The target was a DUF2314 domain-containing protein from the Bacillus cereus group.

Target sequence: MYTLVDGLMQNKLHPETFEIPTKEELSSLRNGKIVKLGFEEEGKLTERMWVSIVEVGSDRSEFKGVLDNIPAQLDTVKYQDVIEFEAKNILAIFED

Starting antibody Fv, numbered sequentially along each chain: VH: EVQLQQSGADLVKPGASVKLSCTASGFTFLNSFIHWVKQRPEQGLEWIGRIWPIKGKIKYDPKFQGKATITTDTSSNTAYLQLSSLTSEDTAVYYCASELDTRPPALDYWGQGTSVTVSS VL: DIQMTQSPASLSASVGETVTITCRASGNVGFDLAWYQQKQGKSPQLLVYSKSSLADGVPSRFSGSGSGTQYSLKINSLQPEDFGSYYCQHSKRSPWTFGGGTKLEIK

The two are predicted to dock like this:
């Protein structure tokens, strides 16, 4: 069972070392945009992986996307799985 | 062990093209970005561009648009840099470098470099 | 495009001295700043990423600092193996650009 890193919480706890997108940057998200999420499984290193957005919720608080990376160690998520996530989980936005 | 193995030195004529290779091992090629960097004496390091192999997305420095073409062969974990219409200004060492997905963006590992000499 | 202005271009120092190399960016690069070392005849090697994080195996005598547009690499207690060239580089947006480099010669 994987979980997603709460980037907003990590930024609040570690503002000098944990960078996340601004609210303005997040407001530009739409289908086709690619974002980075942190995937965690018990006993394994966090994997930061890219996800292509395929659905943006009506209030921009919930998203669905497709995993664009091949997990190195994680067993509960695979390349091209559909990932459900929230704006707080977004660690970075892919340029172009 | 992470390794980026580049092709050997090339001596080429003006106006020709050359295709350099960079073969990766010891990391997940498809998850990484492969960058190309040019180094001339006195000019320092110049970023040419990068490719994300799994999505095929490429970015170039505008200075290299039309000069450089970056491609990959994902079945062999190899990235390529093709340089066209060669002139003496293309004489340089060319590096490939990997940007891994485990850290914030940086050029984490570098190949040994390929020397390209454009003769008159 | 963001330009990186690196200084000094060259520097001579004795073993045991402390030196500082600086980079100025023409626009805000935030955390997206790295430093590389290139010994003569070799490929560049990552020293610092995310402005201040040391790459694996880099001695603690190296430290990176800065924010916004002003960044520094500090080398405490220089050792003979620190001879070479140093480059800063931003990754804020394409194109990525390098500083002009600093050649460090050990007296």
């Amino acid at each position: 069972m994987y979980t997603l890193v709460d980037g907003l919480m990590q930024n609040k706890l570690h503002p000098e070392t944990f960078e996340i997108p601004t609210k303005e940057e997040l407001s530009s998200l739409r289908n086709g945009k690619i974002v980075k999420l942190g995937f965690e499984e018990e006993g394994k290193l966090t994997e930061r992986m890219w996800v292509s957005i395929v659905e943006v919720g009506s209030d921009r608080s919930e998203f669905k996307g497709v995993l664009d990376n091949i997990p190195a160690q994680l067993d509960t998520v695979k390349y091209q799985d559909v990932i459900e996530f929230e704006a707080k989980n977004i660690l970075a936005i892919f340029e172009d | 062990e992470v390794q980026l193995q580049q092709s050997g030195a090339d001596l080429v004529k003006p106006g020709a093209s050359v295709k350099l290779s960079c073969t990766a091992s010891g990391f997940t090629f498809l998850n990484s970005f492969i960058h190309w960097v040019k180094q001339r004496p006195e000019q320092g390091l110049e970023w040419i561009g990068r490719i994300w192999p799994i999505k095929g997305k490429i970015k170039y420095d505008p200075k290299f648009q039309g000069k450089a073409t970056i491609t990959t062969d994902t079945s062999s974990n190899t990235a390529y840099l093709q340089l066209s219409s060669l002139t003496s200004e293309d004489t340089a060492v060319y590096y490939c470098a990997s940007e891994l997905d485990t850290r914030p963006p940086a050029l984490d590992y570098w190949g040994q470099g390929t020397s390209v000499t454009v003769s008159s | 495009d963001i330009q990186m202005t690196q200084s000094p271009a060259s520097l001579s120092a004795s073993v045991g001295e402390t030196v500082t190399i600086t980079c100025r960016a023409s626009g805000n690069v935030g955390f997206d700043l790295a430093w590389y070392q290139q010994k003569q005849g070799k490929s560049p090697q990552l020293l610092v990423y995310s402005k201040s994080s040391l790459a694996d195996g880099v001695p603690s005598r190296f430290s990176g600092s800065g924010s916004g547009t002003q960044y520094s690499l500090k080398i405490n207690s220089l050792q003979p193996e620190d001879f070479g060239s140093y480059y800063c580089q931003h990754s804020k947006r394409s194109p990525w650009t390098f500083g002009g480099g600093t050649k460090l010669e050990i007296k």

All structures and effects on binding described here were computed, not measured.

## Trial 1: heavy-chain position 55

The heavy-chain mutation K55->T, in CDR-H2, was predicted to diminish binding. The lysine had packed against target D68 and formed a salt bridge with it, whereas threonine made no lasting contact. A short, neutral side chain probably could neither reach the acid nor complement its charge. The starting design remained the current lead.

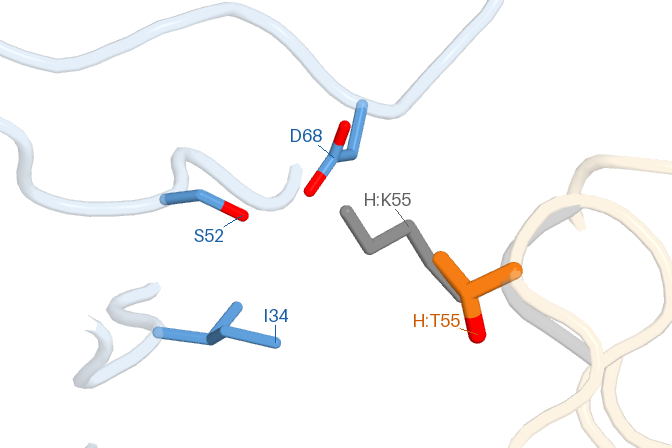
Heavy-chain K55->T is shown with target I34, S52 and D68, with the old side chain in gray, the new one in orange and the target's residues in blue. Dashes in these pictures mark polar contacts in a single prediction; the text follows the consensus of the predictions, so the two can differ.

## Trial 2: heavy-chain position 54

Next door in CDR-H2, heavy-chain I54->K ranked far lower than the current lead. Isoleucine had rested against the aromatic side chain of target Y79. With lysine, the complex could not be placed reliably, so no new contacts could be read. One plausible cause was the introduction of a charge where a nonpolar surface had fitted.

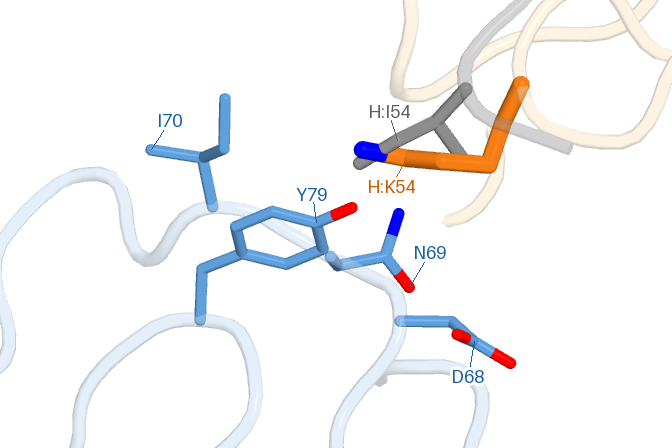
Heavy-chain I54->K is shown with target D68, N69, I70 and Y79.

## Trial 3: heavy-chain position 55

Heavy-chain K55->R ranked about level with the current lead. Arginine preserved the packing and salt bridge with target D68 and added a hydrogen bond to target S52, which brought no evident gain. Together with the threonine result, this suggested that a long, positive side chain was what mattered. Lysine was retained.

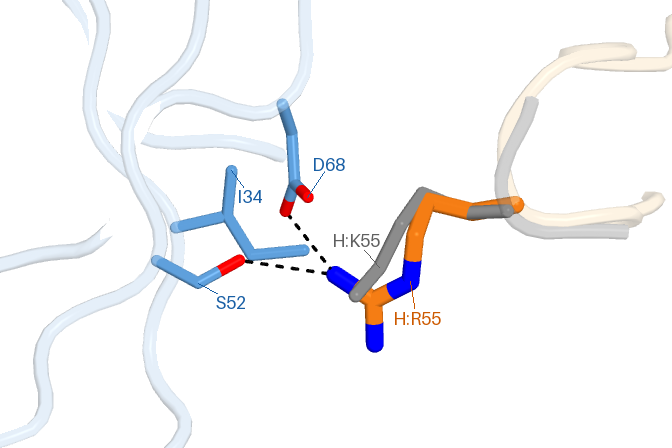
Heavy-chain K55->R is shown with target I34, S52 and D68.

## Trial 4: light-chain position 31

The calculation favored light-chain F31->I, in CDR-L1. Phenylalanine had lain against target E16, T17 and E19. Isoleucine kept T17 and E19, and its backbone gained a hydrogen bond to E19.

Elsewhere, light-chain K51 hydrogen-bonded to the backbone of target E16, and heavy-chain D101 formed hydrogen bonds with target K36 and N69. The smaller side chain may have let the antibody settle more closely against the target. This variant became the current lead.

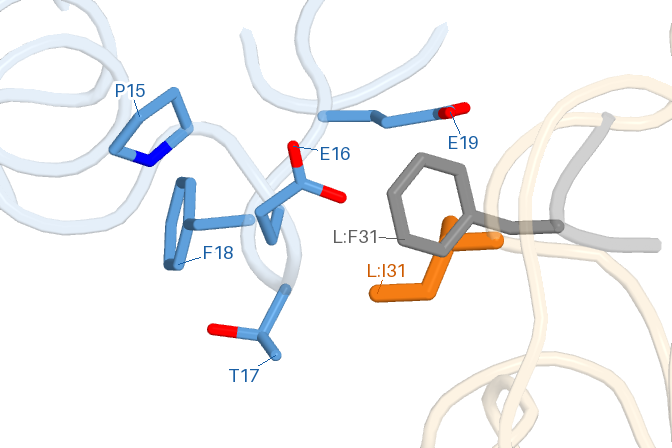
Light-chain F31->I is shown with the target segment from P15 to E19.

## Trial 5: heavy-chain position 54

For heavy-chain I54->R, the predicted effect was strongly negative. As with lysine, no dependable model of the complex emerged. The two results suggested that a long, charged side chain was a poor substitute for a compact hydrophobe beside target Y79, so isoleucine stayed.

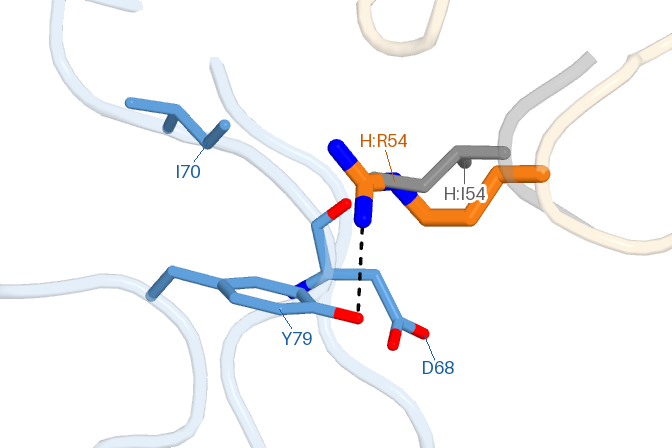
Heavy-chain I54->R is shown with target D68, I70 and Y79.

## Trial 6: heavy-chain position 31

Heavy-chain N31->L, in CDR-H1, was disfavored by the calculation. Asparagine had packed against target N69 and I70 while hydrogen-bonding to N69 and to the I70 backbone. Leucine, similar in size but lacking the amide, kept only the packing on I70.

Hydrogen bonds from heavy-chain D101 to target K36 and from light-chain S94 to target E95 also disappeared. Nonpolar contact apparently could not replace the amide's bonds, and the mutation was dropped.

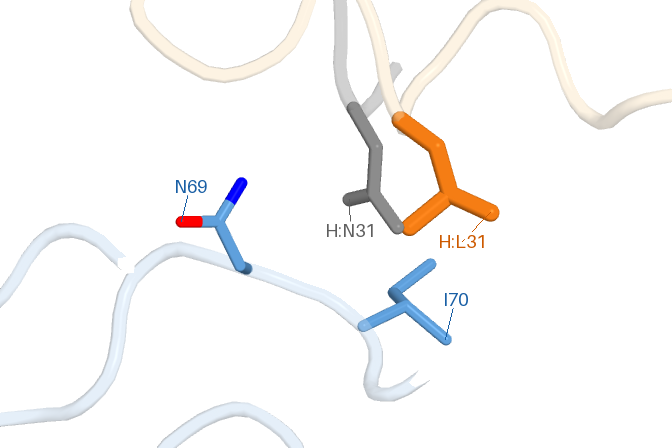
Heavy-chain N31->L is shown with target N69 and I70.

## Trial 7: heavy-chain position 28

Also in CDR-H1, heavy-chain T28->I was predicted to boost binding. Threonine had made no consistent contact with the target, but isoleucine reached target I70 and A72. Covering these nonpolar loop residues probably outweighed the loss of the backbone hydrogen bond from heavy-chain D101 to target K36. The mutation joined light-chain F31->I in the current lead.

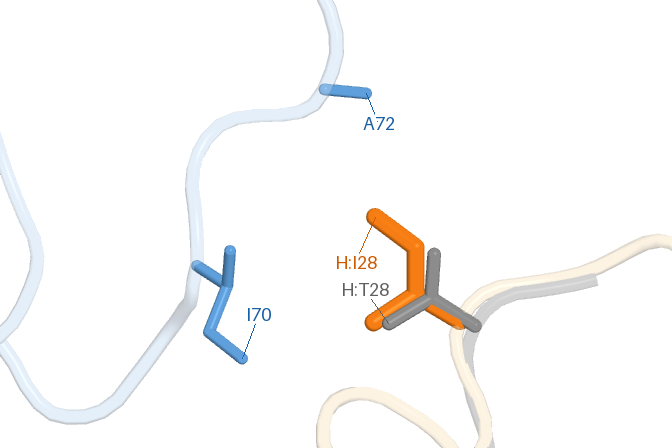
Heavy-chain T28->I is shown with target I70 and A72.

## Trial 8: light-chain position 31

Light-chain I31->G was predicted to diminish binding sharply. Isoleucine's packing on target T17 and E19 vanished, along with its backbone hydrogen bond to E19. Light-chain K51 also lost a salt bridge with target E16, and light-chain S94 lost a backbone hydrogen bond to target E95.

Although a residue smaller than phenylalanine had been favored here, some side chain seemed necessary. Glycine may also have loosened the loop. Isoleucine was kept.

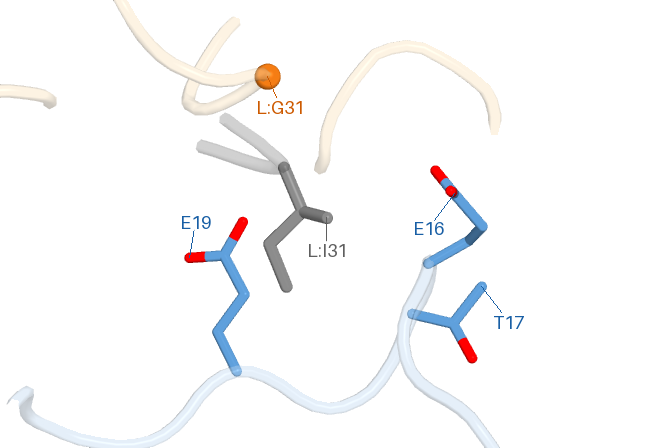
Light-chain I31->G is shown with target E16, T17 and E19.

## Trial 9: heavy-chain position 103

In CDR-H3, heavy-chain R103->I ranked higher than the current lead and was carried forward. Arginine had found no stable partner, possibly because target K36 and R48 shared its charge. Isoleucine packed against both and against target L91. Lysine and arginine have long hydrocarbon stems that can support such contact.

The surroundings shifted too. Heavy-chain D101 gained a backbone hydrogen bond to target R48, light-chain I31 reached target F18, and light-chain S50 hydrogen-bonded to the backbone of target T17. Target E19 lost its hydrogen bond with light-chain I31 and its salt bridge with light-chain K92, but was no longer close to the like-charged light-chain D32.

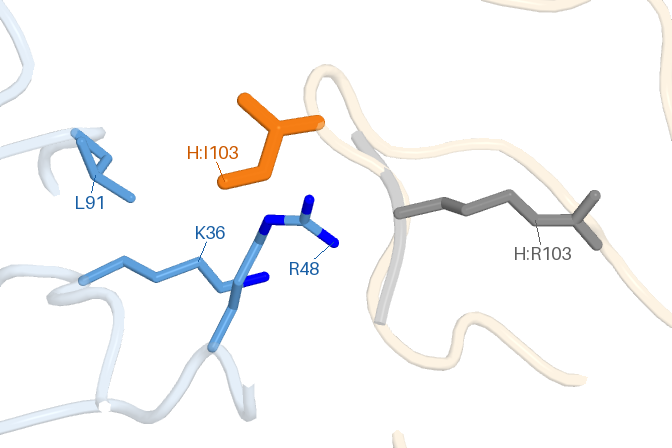
Heavy-chain R103->I is shown with target K36, R48 and L91, with the old binder laid onto the new pose.

## Trial 10: heavy-chain position 103

The predicted effect of heavy-chain I103->E was roughly neutral. Glutamate formed a salt bridge with target K36 and packed against target R48, but gave up target L91. The surrounding changes of the previous trial were reversed.

Both a hydrophobe and an acid therefore seemed to suit this basic patch, which suggested that removing arginine's positive charge had been part of the earlier gain. The current lead kept isoleucine.

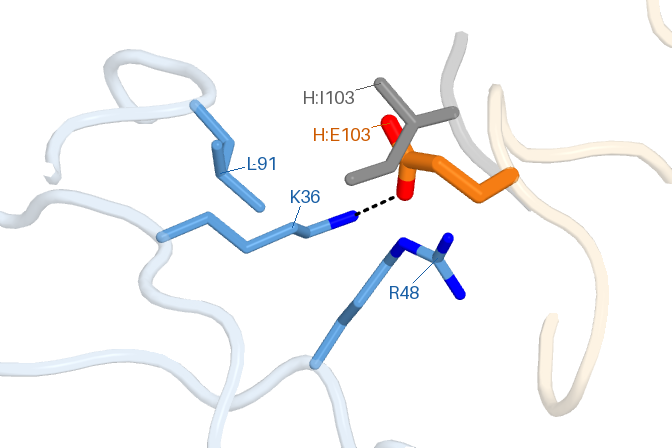
Heavy-chain I103->E is shown with target K36, R48 and L91.

## Trial 11: heavy-chain position 30

Heavy-chain L30->G, in CDR-H1, was neither favored nor disfavored by the calculation. Leucine had touched target I70, and glycine made no persistent contact. The leucine may have been dispensable because heavy-chain I28 and N31 also covered I70. With nothing gained, the mutation was not adopted.

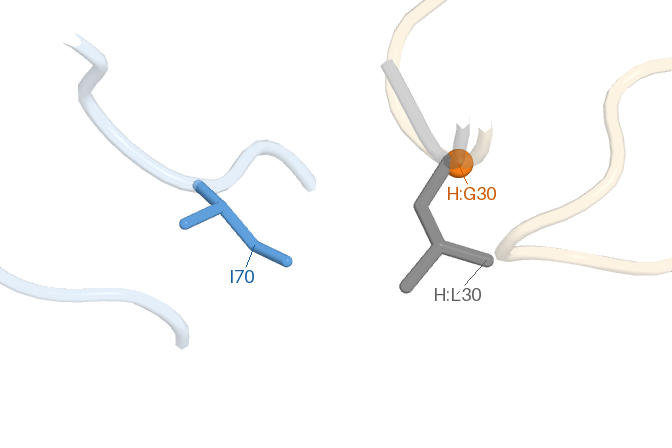
Heavy-chain L30->G is shown with target I70.

## Trial 12: heavy-chain position 31

Heavy-chain N31->L, now made in a current lead that included heavy-chain I28 and I103, ranked much lower. This time the complex could not be modelled with confidence. The intervening gains had not made asparagine replaceable, which again pointed to its hydrogen bonds with target N69 and the I70 backbone.

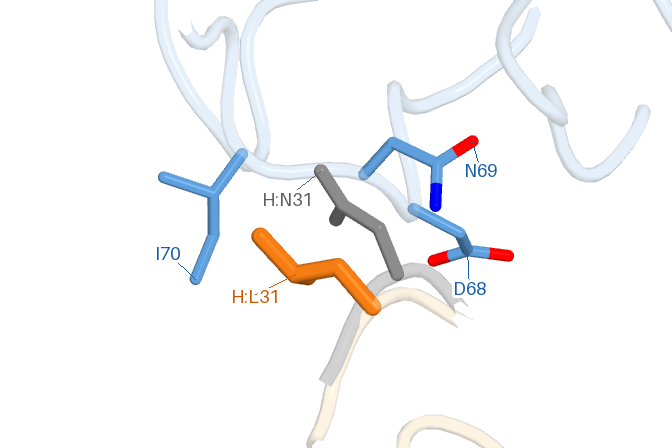
Heavy-chain N31->L is shown with target D68, N69 and I70, with the variant laid onto the earlier design's pose.

## Trial 13: heavy-chain position 33

The predicted effect of heavy-chain F33->L, in CDR-H1, was positive. Phenylalanine had packed against target W50 and F94, while leucine touched only F94. The contacts alone did not explain the gain, though a smaller hydrophobe may have fitted more easily beside these bulky rings. The variant took over as the current lead.

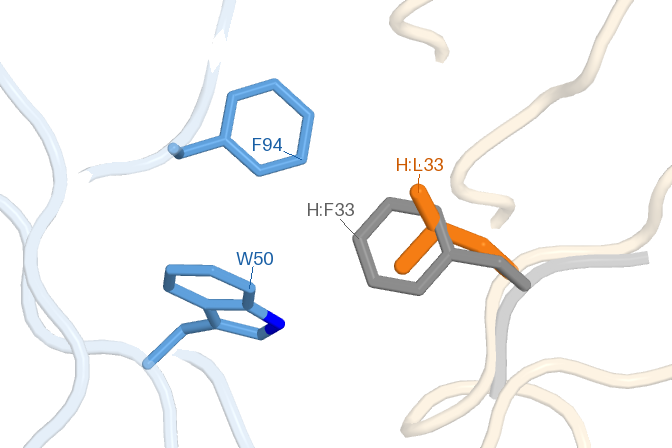
Heavy-chain F33->L is shown with target W50 and F94.

## Trial 14: light-chain position 31

Light-chain I31->T left predicted binding essentially unchanged. Threonine still packed against target T17 and E19, though not F18. Light-chain S50 lost its packing on target T17, and light-chain D32 came close to the like-charged target E19.

Threonine shares isoleucine's branching near the backbone, so a compact shape may have mattered more than hydrophobicity. Isoleucine remained in the current lead.

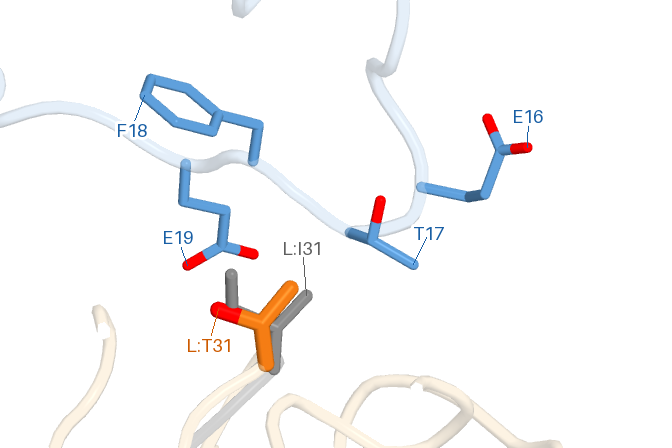
Light-chain I31->T is shown with target E16, T17, F18 and E19.

## Trial 15: heavy-chain position 33

The calculation strongly disfavored heavy-chain L33->D. Aspartate lost leucine's contact with target F94 and found no replacement. Shielding a carboxylate from water beside aromatic rings is costly, which probably contributed.

Heavy-chain D101 also lost its salt bridge with target R48, and light-chain S50 its hydrogen bond to target T17. Light-chain I31 regained a backbone hydrogen bond to target E19, but light-chain D32 again approached that acid. Leucine was retained.

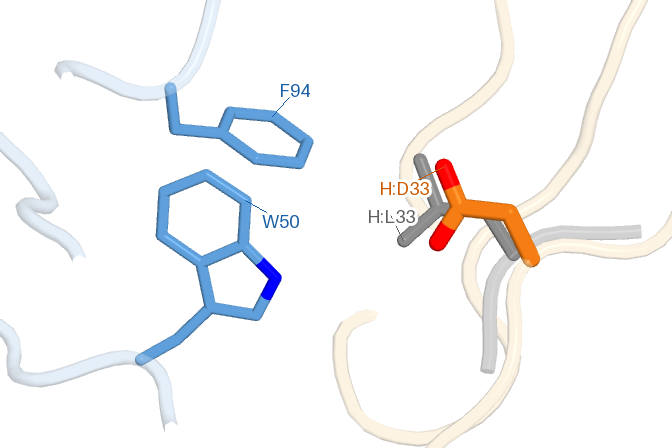
Heavy-chain L33->D is shown with target W50 and F94.

## Trial 16: heavy-chain position 31

Heavy-chain N31->H was predicted to diminish binding greatly. Histidine kept the hydrogen bond to the backbone of target I70, but left target N69 and packed against target P71 and A72.

Heavy-chain F27 gained contact with target A72, and the heavy-chain L30 backbone bonded to target N69. However, heavy-chain I28 lost target I70 and A72, and heavy-chain R50 lost target F94. The larger ring seemed to displace CDR-H1, suggesting that size mattered as well as polarity. Asparagine stayed.

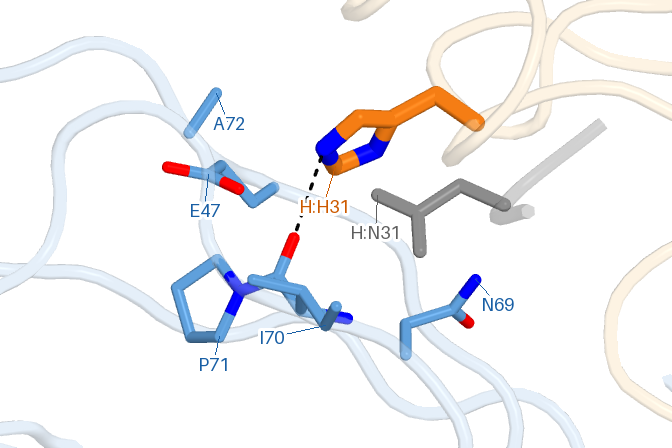
Heavy-chain N31->H is shown with target E47, N69, I70, P71 and A72.

## Trial 17: heavy-chain position 104

Heavy-chain P104->N, in CDR-H3, ranked lower than the current lead. Proline had only grazed target T17, and asparagine only brushed target R48. The larger changes lay elsewhere: heavy-chain D101 lost its packing and backbone hydrogen bond with target R48, light-chain I31 lost target F18, and light-chain D32 neared target E19. Proline's rigid ring may have held the loop in a useful shape, and it was kept.

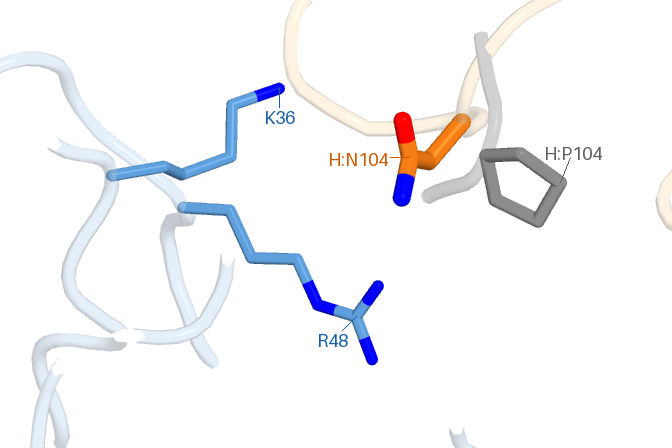
Heavy-chain P104->N is shown with target K36 and R48, with the old binder laid onto the new pose.

## What the target wanted from a binder

The best design overall came from trial 13 and combined heavy-chain T28->I, F33->L and R103->I with light-chain F31->I. It ranked far higher than the starting design, and its interface was predicted with confidence.

Final sequence: VH: EVQLQQSGADLVKPGASVKLSCTASGFIFLNSLIHWVKQRPEQGLEWIGRIWPIKGKIKYDPKFQGKATITTDTSSNTAYLQLSSLTSEDTAVYYCASELDTIPPALDYWGQGTSVTVSS VL: DIQMTQSPASLSASVGETVTITCRASGNVGIDLAWYQQKQGKSPQLLVYSKSSLADGVPSRFSGSGSGTQYSLKINSLQPEDFGSYYCQHSKRSPWTFGGGTKLEIK

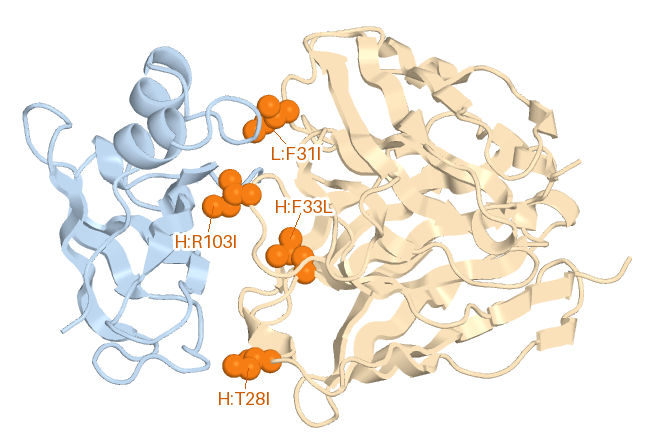
The whole final complex is shown with the target in pale blue, the binder in pale orange and the side chains that differ from the start as orange spheres.

Along the target loop from D68 to A72, the predictions favored lysine or arginine at heavy-chain 55 for D68, asparagine at heavy-chain 31 for N69 and the I70 backbone, and isoleucine at heavy-chain 28 for I70 and A72. Heavy-chain L30 appeared dispensable.

Against the target's aromatic residues, they favored aliphatic side chains: isoleucine at heavy-chain 54 for Y79 and leucine at heavy-chain 33 for F94. Heavy-chain W52 also covered target I34, W50, D68 and F94, but was never varied.

Near target K36 and R48, isoleucine or glutamate was favored at heavy-chain 103, with proline at 104 apparently helping heavy-chain D101 engage R48. Beside target T17 and E19, the predictions favored a compact, branched isoleucine or threonine at light-chain 31.

The choices to avoid, by these predictions, were a positive charge at heavy-chain 54 or 103, aspartate at heavy-chain 33, leucine or histidine at heavy-chain 31, threonine at heavy-chain 55, asparagine at heavy-chain 104 and glycine at light-chain 31.